# Designing a Minibinder Against an Actinomycete Thioesterase

A histidine stands out at this site, midway along an exposed strand and offering hydrogen bonds from both its backbone and its ring. It belongs to the target, a thioesterase from Actinomycetes, and the binder is a 78-residue miniprotein.

Target sequence: MGRTTDRFTPVTSTAHPSFAQLVDLPAYAEQPVPVAFEDNNGHLNVRHYLGIGSEGLDESLVDLGIPMDWPLREGHACFAAEHHVTYLHELRTGDRMSVRVRLLGRSERAAHALVYILDETHERVSAVFEEIFLHIDLSDRRTAPWPADVAANLDRRIAEHAALPFEAATSGSLALR

Starting binder: DDDDAYLDDYLDLDDDGEVYTPDEVDLDNLPPGVVFVSEYSRAFVDDNGTFRRLFIYRFRRPDGSILIVVETEVLFRN

Here is the predicted structure of the unmutated complex.
Amino acid sequence: MGRTTDRFTPVTSTAHPSFAQLVDLPAYAEQPVPVAFEDNNGHLNVRHYLGIGSEGLDESLVDLGIPMDWPLREGHACFAAEHHVTYLHELRTGDRMSVRVRLLGRSERAAHALVYILDETHERVSAVFEEIFLHIDLSDRRTAPWPADVAANLDRRIAEHAALPFEAATSGSLALR
Amino acid sequence: DDDDAYLDDYLDLDDDGEVYTPDEVDLDNLPPGVVFVSEYSRAFVDDNGTFRRLFIYRFRRPDGSILIVVETEVLFRN
Repeated sequence: MGRTTDRFTPVTSTAHPSFAQLVDLPAYAEQPVPVAFEDNNGHLNVRHYLGIGSEGLDESLVDLGIPMDWPLREGHACFAAEHHVTYLHELRTGDRMSVRVRLLGRSERAAHALVYILDETHERVSAVFEEIFLHIDLSDRRTAPWPADVAANLDRRIAEHAALPFEAATSGSLALR
Repeated sequence: DDDDAYLDDYLDLDDDGEVYTPDEVDLDNLPPGVVFVSEYSRAFVDDNGTFRRLFIYRFRRPDGSILIVVETEVLFRN
């Protein structure tokens, strides 16, 4: 649990999964922390965590029928509606990182995921990135039901992830609607 | 707009911390000893129909006080 003064991180630190529990999930966005992303303290600038988490999430969805060029090919998109990031341990320039993904659930038009940014160099969880994302039909720019095959793939992956032998520690701030 | 009311709720302006903009606290050049705690973000549509994203960054100073930086960016232009 965060300290009592932090209303944006209701997830307790003791509830999040460990590096050892997460490394059996597929790795995405594997890279060293680039110097271009450095803040003045030699750490990954806070502004880049969202982009790194999103890159890993997008990579994880490809096998579910959501290719990286989905907007151009099919006129569909995933749109990130809400995020919450909890920071546990700093990443420094040159540390190796990876992204691991746990899908939590979906509605007719949305999905909910936990995205873990791992510090591979120090074998620890750097950040827990939580996201609600929406299916958008670009022809009318509105939310739309997931295509049937994508919905089935999401349901299968959610069930696989629900069977993992550790709890999903959510922020409590985000919910499917 | 209802999104402005939600901003007030998320900022929690009691005694939890002072709120700044990126012009006032540079995210690329944070004060020494400031620890990053959390980030919240949400997309919204403003009164002009522009898609934007709100970011709320929370930091802890060495004395334990909370520092908040609030930023918006344009996602999609008309």

Every structure and every effect on binding described here is computed, not measured.

The binder's first strand pairs with the target strand running from Ala81 through His83 to Tyr87. Its other strands reach the target's Phe79 and a helix bearing Val46, Arg47 and Leu50. All substitutions are in the binder, and each mutant is compared with the working design, the best so far.

## 1. Asn29→Leu

Q: What does Asn29→Leu do in a binder loop?

A: The mutant ranks about level with the working design. Asn29 hydrogen-bonds to the target's Asn40, whereas leucine only packs against it, and the pose shifts. That bond appears dispensable.

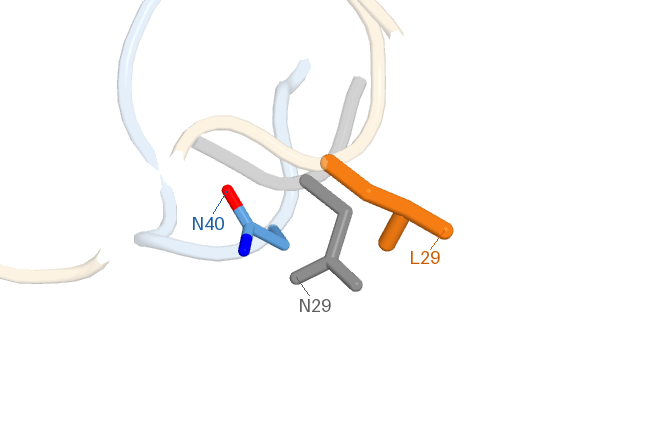
Asn29→Leu beside the target's Asn40, with the old side chain gray, the new one orange and target residues blue. Each close-up shows one of several predicted models, with close polar atoms joined by dashes; the text counts only contacts that most of the models share.

## 2. Leu30→Thr and Tyr40→Glu

Q: How does Leu30→Thr, in that loop, fare with Tyr40→Glu on the first strand?

A: The pair ranks far lower, with no reliable pose. Leu30 only grazes the target's Asp39 and Asn41, while Tyr40 packs and hydrogen-bonds with its Glu82. A new carboxylate could repel Glu82, but either substitution may be responsible.

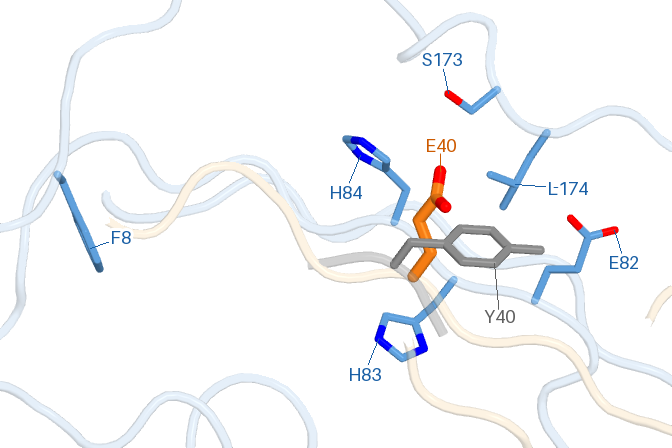
Tyr40→Glu near the target's Glu82, His83 and His84.

## 3. Phe55→Ala and Tyr57→Phe

Q: What follows from Phe55→Ala and Tyr57→Phe on the second strand?

A: Together they are predicted to destabilize the complex. Phe55 rests on the target's Leu50, which alanine no longer holds. Phe57 keeps the tyrosine's contact with target Val46 and adds Arg47, and the pose shifts, bringing the binder's N-terminus onto the target. Lost cover over Leu50 is a plausible cause, though it is not isolated.

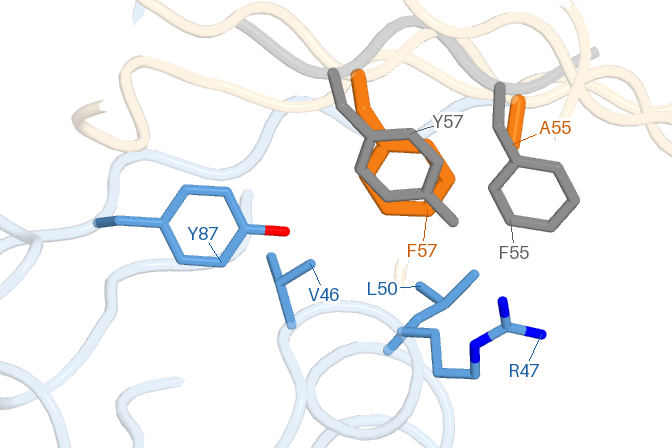
Phe55→Ala and Tyr57→Phe with the target's Val46, Arg47 and Leu50.

## 4. Ser38→Phe and Glu71→Tyr

Q: What about Ser38→Phe on the first strand with Glu71→Tyr on the third?

A: This mutant ranks lower, and its placement is uncertain. Ser38 lies lightly against the target's Phe8, His84 and Val85, and Glu71 forms a salt bridge with its Arg47. Tyrosine cannot supply that charge, and phenylalanine may fit poorly beside the paired strands; either could matter.

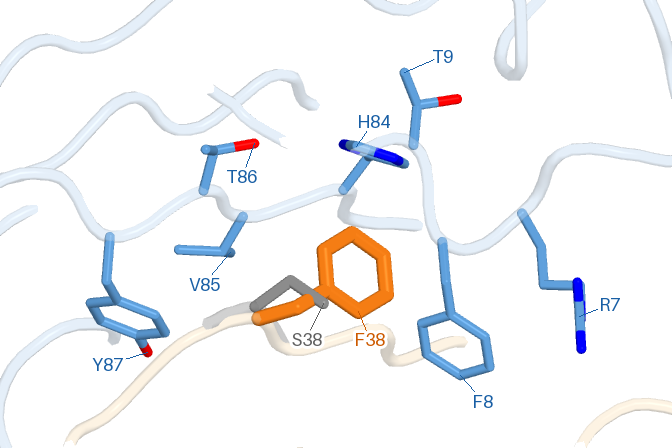
Ser38→Phe near the target's Phe8, His84 and Val85.

## 5. Leu30→Phe

Q: How does Leu30→Phe do alone?

A: It ranks lower and yields no dependable pose. Leucine's faint contacts with the target's Asp39 and Asn41 do not explain this. Leucine may instead help shape the binder's own loop.

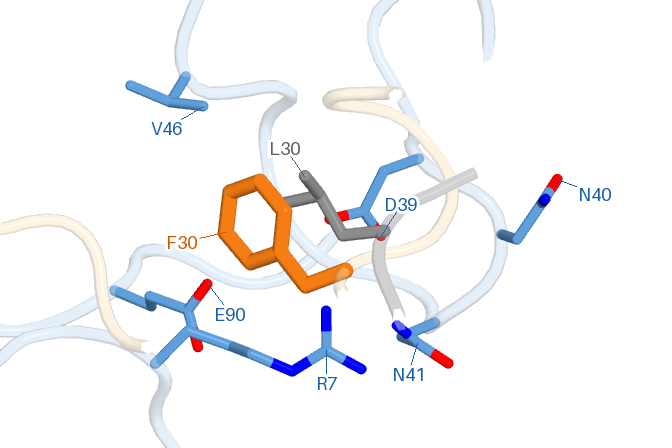
Leu30→Phe near the target's Asp39, Asn40 and Asn41.

## 6. Glu39→Met

Q: What is the effect of Glu39→Met on the first strand?

A: It is predicted to stabilize the complex greatly, and the mutant becomes the working design. The pose shifts, yet both residues pair with the backbone of the target's Val85 and pack against it. The likely difference is chemical: near target Val46, Leu50 and Tyr87, a carboxylate is costly to bury, while flexible, nonpolar methionine suits the surroundings.

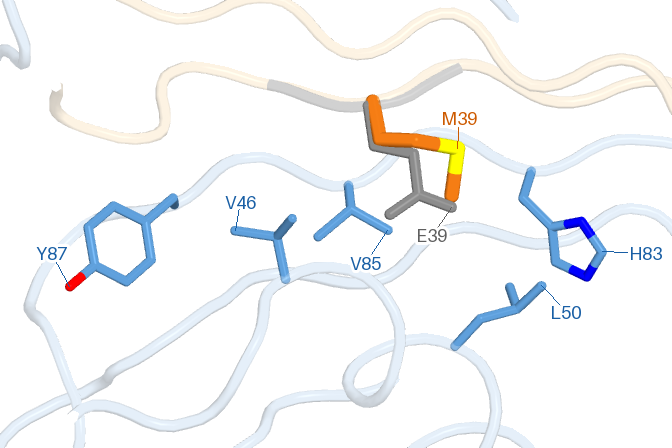
Glu39→Met among the target's Val46, Leu50, Val85 and Tyr87.

## 7. Arg53→Glu

Q: What happens when Arg53→Glu reverses a charge on the second strand?

A: The mutant ranks lower. Arg53 packs on the target's Ala80 and hydrogen-bonds to its backbone, while glutamate merely brushes target Leu50 and His83. Being shorter and unable to donate that bond, it probably leaves a loss that new packing of binder Met39 on Leu50 cannot repay.

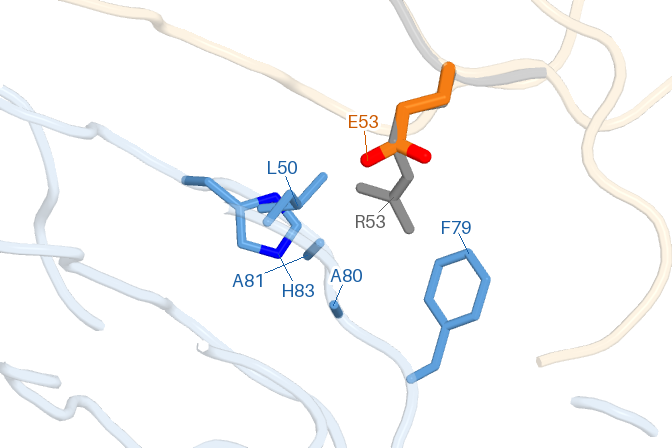
Arg53→Glu with the target's Leu50, Ala80 and His83.

## 8. Asp28→Thr and Arg53→Leu

Q: How does the loop substitution Asp28→Thr combine with Arg53→Leu?

A: The prediction is a strongly destabilized complex. Thr28 keeps backbone pairing with the target's Asn40 but loses aspartate's hydrogen bond to Asn45 and salt bridge to Arg47. Leu53 gives up the bond to target Ala80. Both losses may contribute, despite added packing on the target's Phe79 and Ala81.

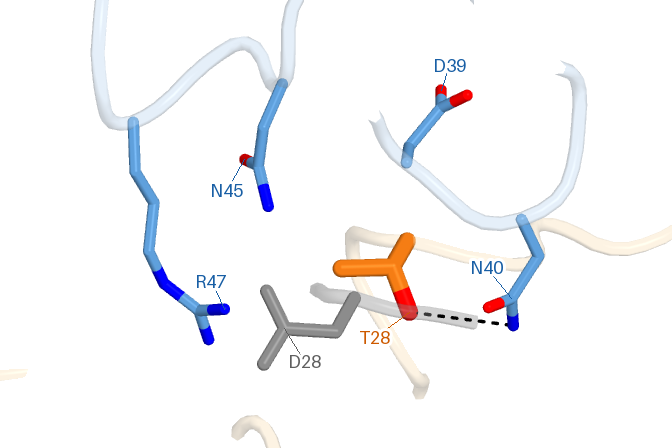
Asp28→Thr beside the target's Asn40, Asn45 and Arg47.

## 9. Val37→Glu

Q: What does Val37→Glu do on the first strand?

A: The ranking barely moves. Either residue pairs with the target's Tyr87 through the backbone, so the side chain seems to matter little.

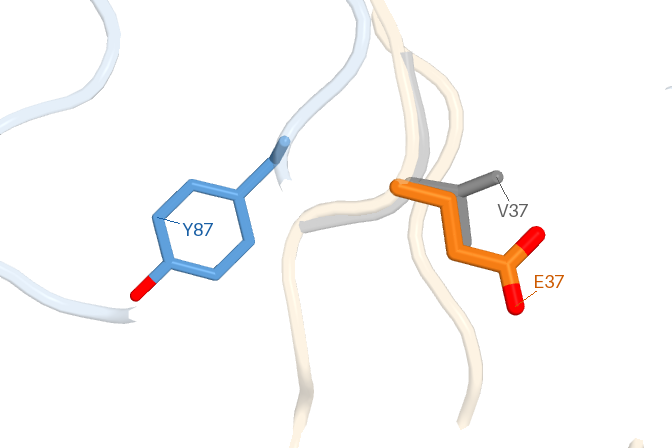
Val37→Glu beside the target's Tyr87.

## 10. Val35→Tyr

Q: And Val35→Tyr, earlier in that strand?

A: No clear change in stability is predicted. Valine skims the target's Phe8, while tyrosine packs on its Asp6 and Arg7. The added contact brings no evident benefit.

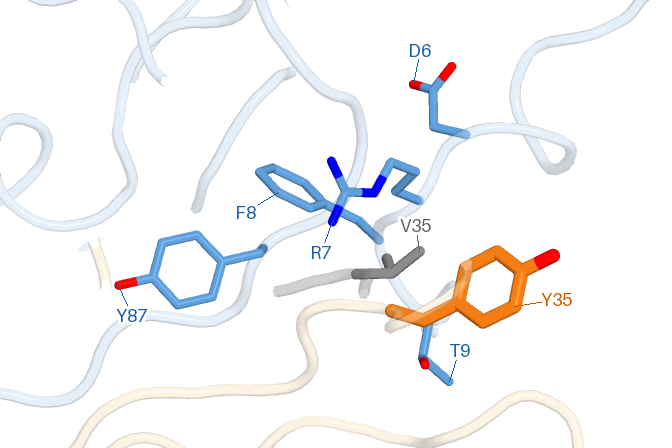
Val35→Tyr near the target's Asp6, Arg7 and Phe8.

## 11. Asn29→His

Q: How does the loop take Asn29→His?

A: It ranks much like the working design. Histidine, like leucine, packs on the target's Asn40 without asparagine's hydrogen bond, again suggesting a tolerant position. Binder Phe36 also picks up target Tyr49.

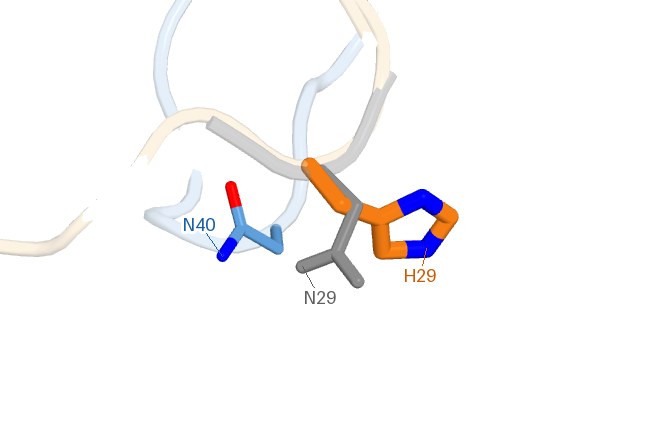
Asn29→His beside the target's Asn40.

## 12. Tyr57→Ser and Arg60→Phe

Q: What comes of Tyr57→Ser and Arg60→Phe on the second strand?

A: These substitutions rank lower. Serine loses the ring's packing on the target's Val46, and position 60 has no stable contact either way. The pose shifts, with the binder's loop reaching target Val46 and Asn41. The missing ring may be the cost, though Phe60 could also affect the fold.

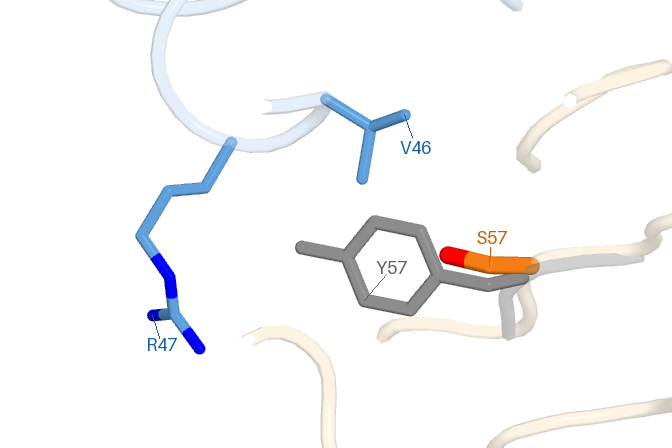
Tyr57→Ser with the target's Val46 and Arg47.

## 13. Asp26→Ser and Phe59→Ile

Q: How do Asp26→Ser in the loop and Phe59→Ile on the second strand fare?

A: The mutant ranks higher and becomes the working design, retaining Met39. Position 26 has no lasting target contact, and Ile59 gives up phenylalanine's packing on target Val46.

The pose shifts, so that binder Asp4 and Ala5 hydrogen-bond through their backbones to the target's Thr143, and Tyr6 packs on its Arg142. Meanwhile binder Asp28 loses target Asn45, and binder Arg42 loses target Glu82. The gain may come from this reseating, but neither substitution can take sole credit.

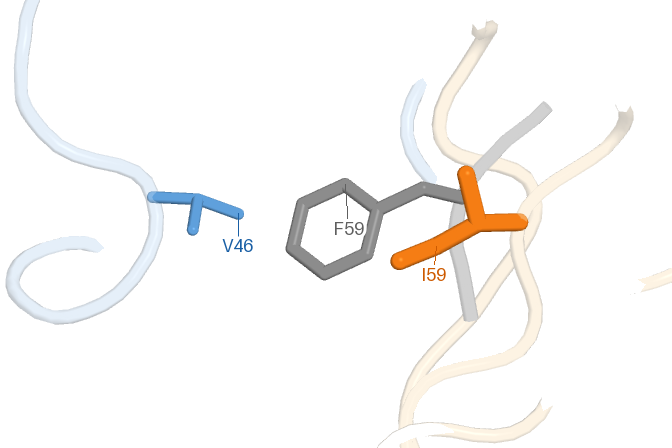
Phe59→Ile near the target's Val46.

## 14. Val35→Glu and Ile59→Phe

Q: What if Val35→Glu accompanies the reversal Ile59→Phe?

A: A less stable complex is predicted. Val35 now packs on the target's Arg7, Phe8 and Thr9, which glutamate fails to hold. Phe59 regains target Val46, and the pose shifts, restoring loop bonds to target Asn40 and Asn45 while losing contacts with Arg142 and Thr143. Position 59 may steer the seating, but the change at 35 clouds that inference.

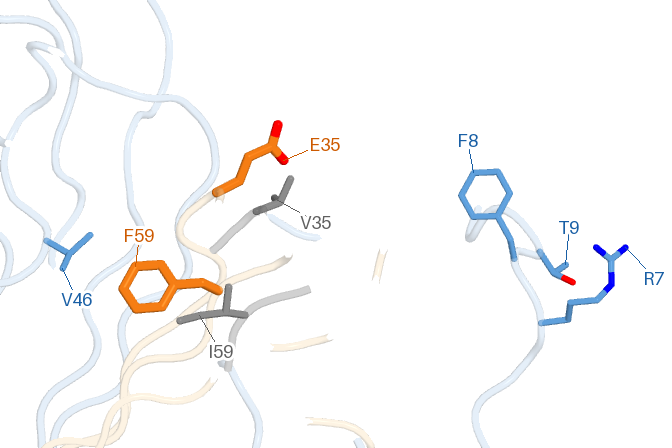
Val35→Glu and Ile59→Phe with the target's Arg7, Phe8, Thr9 and Val46.

## 15. Val19→Glu and Val37→Glu

Q: What does Val19→Glu, in a loop, do alongside Val37→Glu?

A: The rank is essentially unchanged. Position 19 makes no persistent target contact, and Glu37 preserves backbone pairing with target Tyr87. Binder Val35 loses target Thr9 and binder Phe36 loses packing on Arg7, at no apparent net cost.

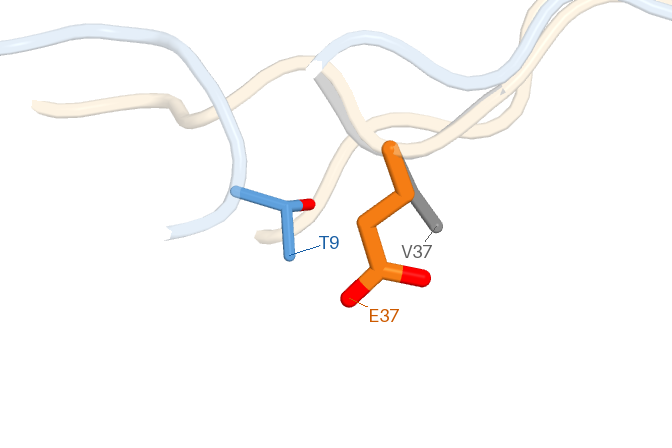
Val37→Glu with the target's Thr9.

## 16. Tyr40→Asn

Q: What is the result of Tyr40→Asn on the first strand?

A: It ranks about the same. Tyrosine bonds to the target's Glu82 and packs on Glu82 and Leu174, whereas asparagine packs on its His84 and bonds to Ser173. Binder Asp4 loses its bond to target Thr143, and Ser41 its packing on His83. The ring thus seems replaceable, so its loss alone is unlikely to explain mutant 2.

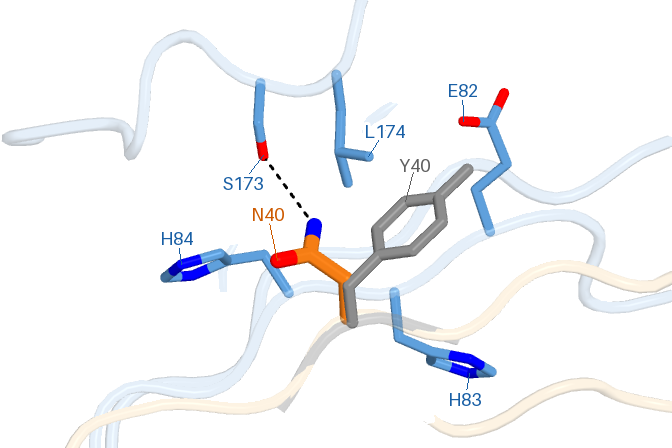
Tyr40→Asn among the target's Glu82, His84, Ser173 and Leu174.

## 17. Val37→Glu and Asn48→Asp

Q: How does Val37→Glu fare with the loop substitution Asn48→Asp?

A: Predicted stability stays about level. Backbone pairing with target Tyr87 survives, and position 48 has no regular target partner before or after.

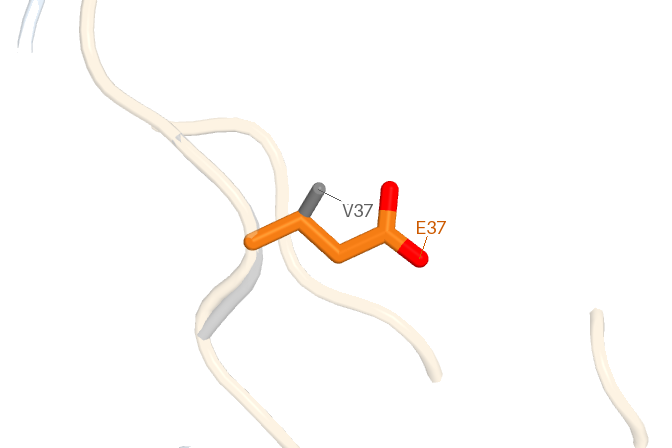
Val37→Glu, with no target residue close enough to be drawn.

## 18. Ser38→Glu

Q: What does Ser38→Glu do on the first strand?

A: It ranks neither clearly higher nor lower. Serine only grazes the target strand from His84 to Tyr87, while glutamate packs and hydrogen-bonds with His84. A longer, flexible side chain fits here, but the new bond may only offset the cost of shedding water.

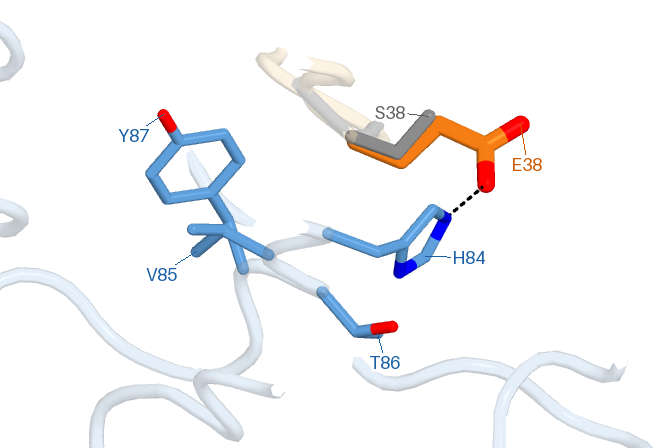
Ser38→Glu beside the target's His84, Val85 and Thr86.

## What the target wants

The best design is mutant 13, carrying Asp26→Ser, Glu39→Met and Phe59→Ile. It ranks far higher than the start, with a confidently predicted interface.

Final binder: DDDDAYLDDYLDLDDDGEVYTPDEVSLDNLPPGVVFVSMYSRAFVDDNGTFRRLFIYRIRRPDGSILIVVETEVLFRN

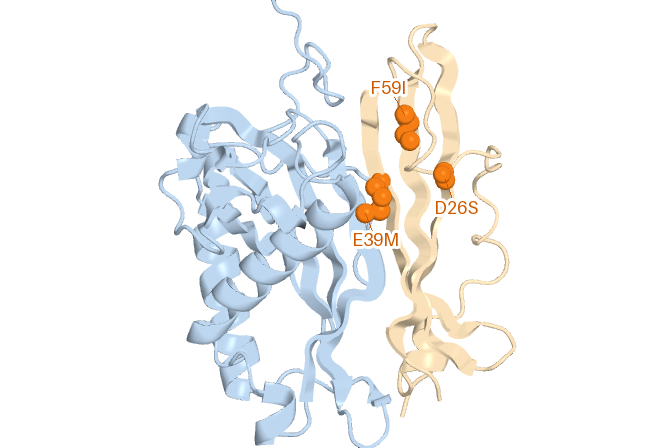
The final complex, target pale blue and binder pale orange, with side chains that differ from the start as orange spheres.

The predictions favor a binder strand whose positions 37, 39, 41 and 43 pair with the backbones of target Tyr87, Val85, His83 and Ala81. The clearest side-chain preference is nonpolar methionine over glutamate at binder position 39. Arginine is favored at 53, where it can donate a hydrogen bond to the backbone of target Ala80.

Paired substitutions suggest, less firmly, keeping aromatic rings at binder positions 55 and 57 over target Leu50 and Val46, acids at 28 and 71 facing target Arg47, and an uncharged residue at 35. Ser26 with Ile59 is favored, in a pose that sets the binder's N-terminal segment against target Arg141 to Thr143. Binder positions 29 and 37 tolerate the changes tried, as do 38 with glutamate and 40 with asparagine.

The predictions argue against glutamate at binder position 39 or 53 and phenylalanine at 30, and they warrant caution over shrinking the rings that cover the target helix. Extra contacts alone do not reliably raise the rank.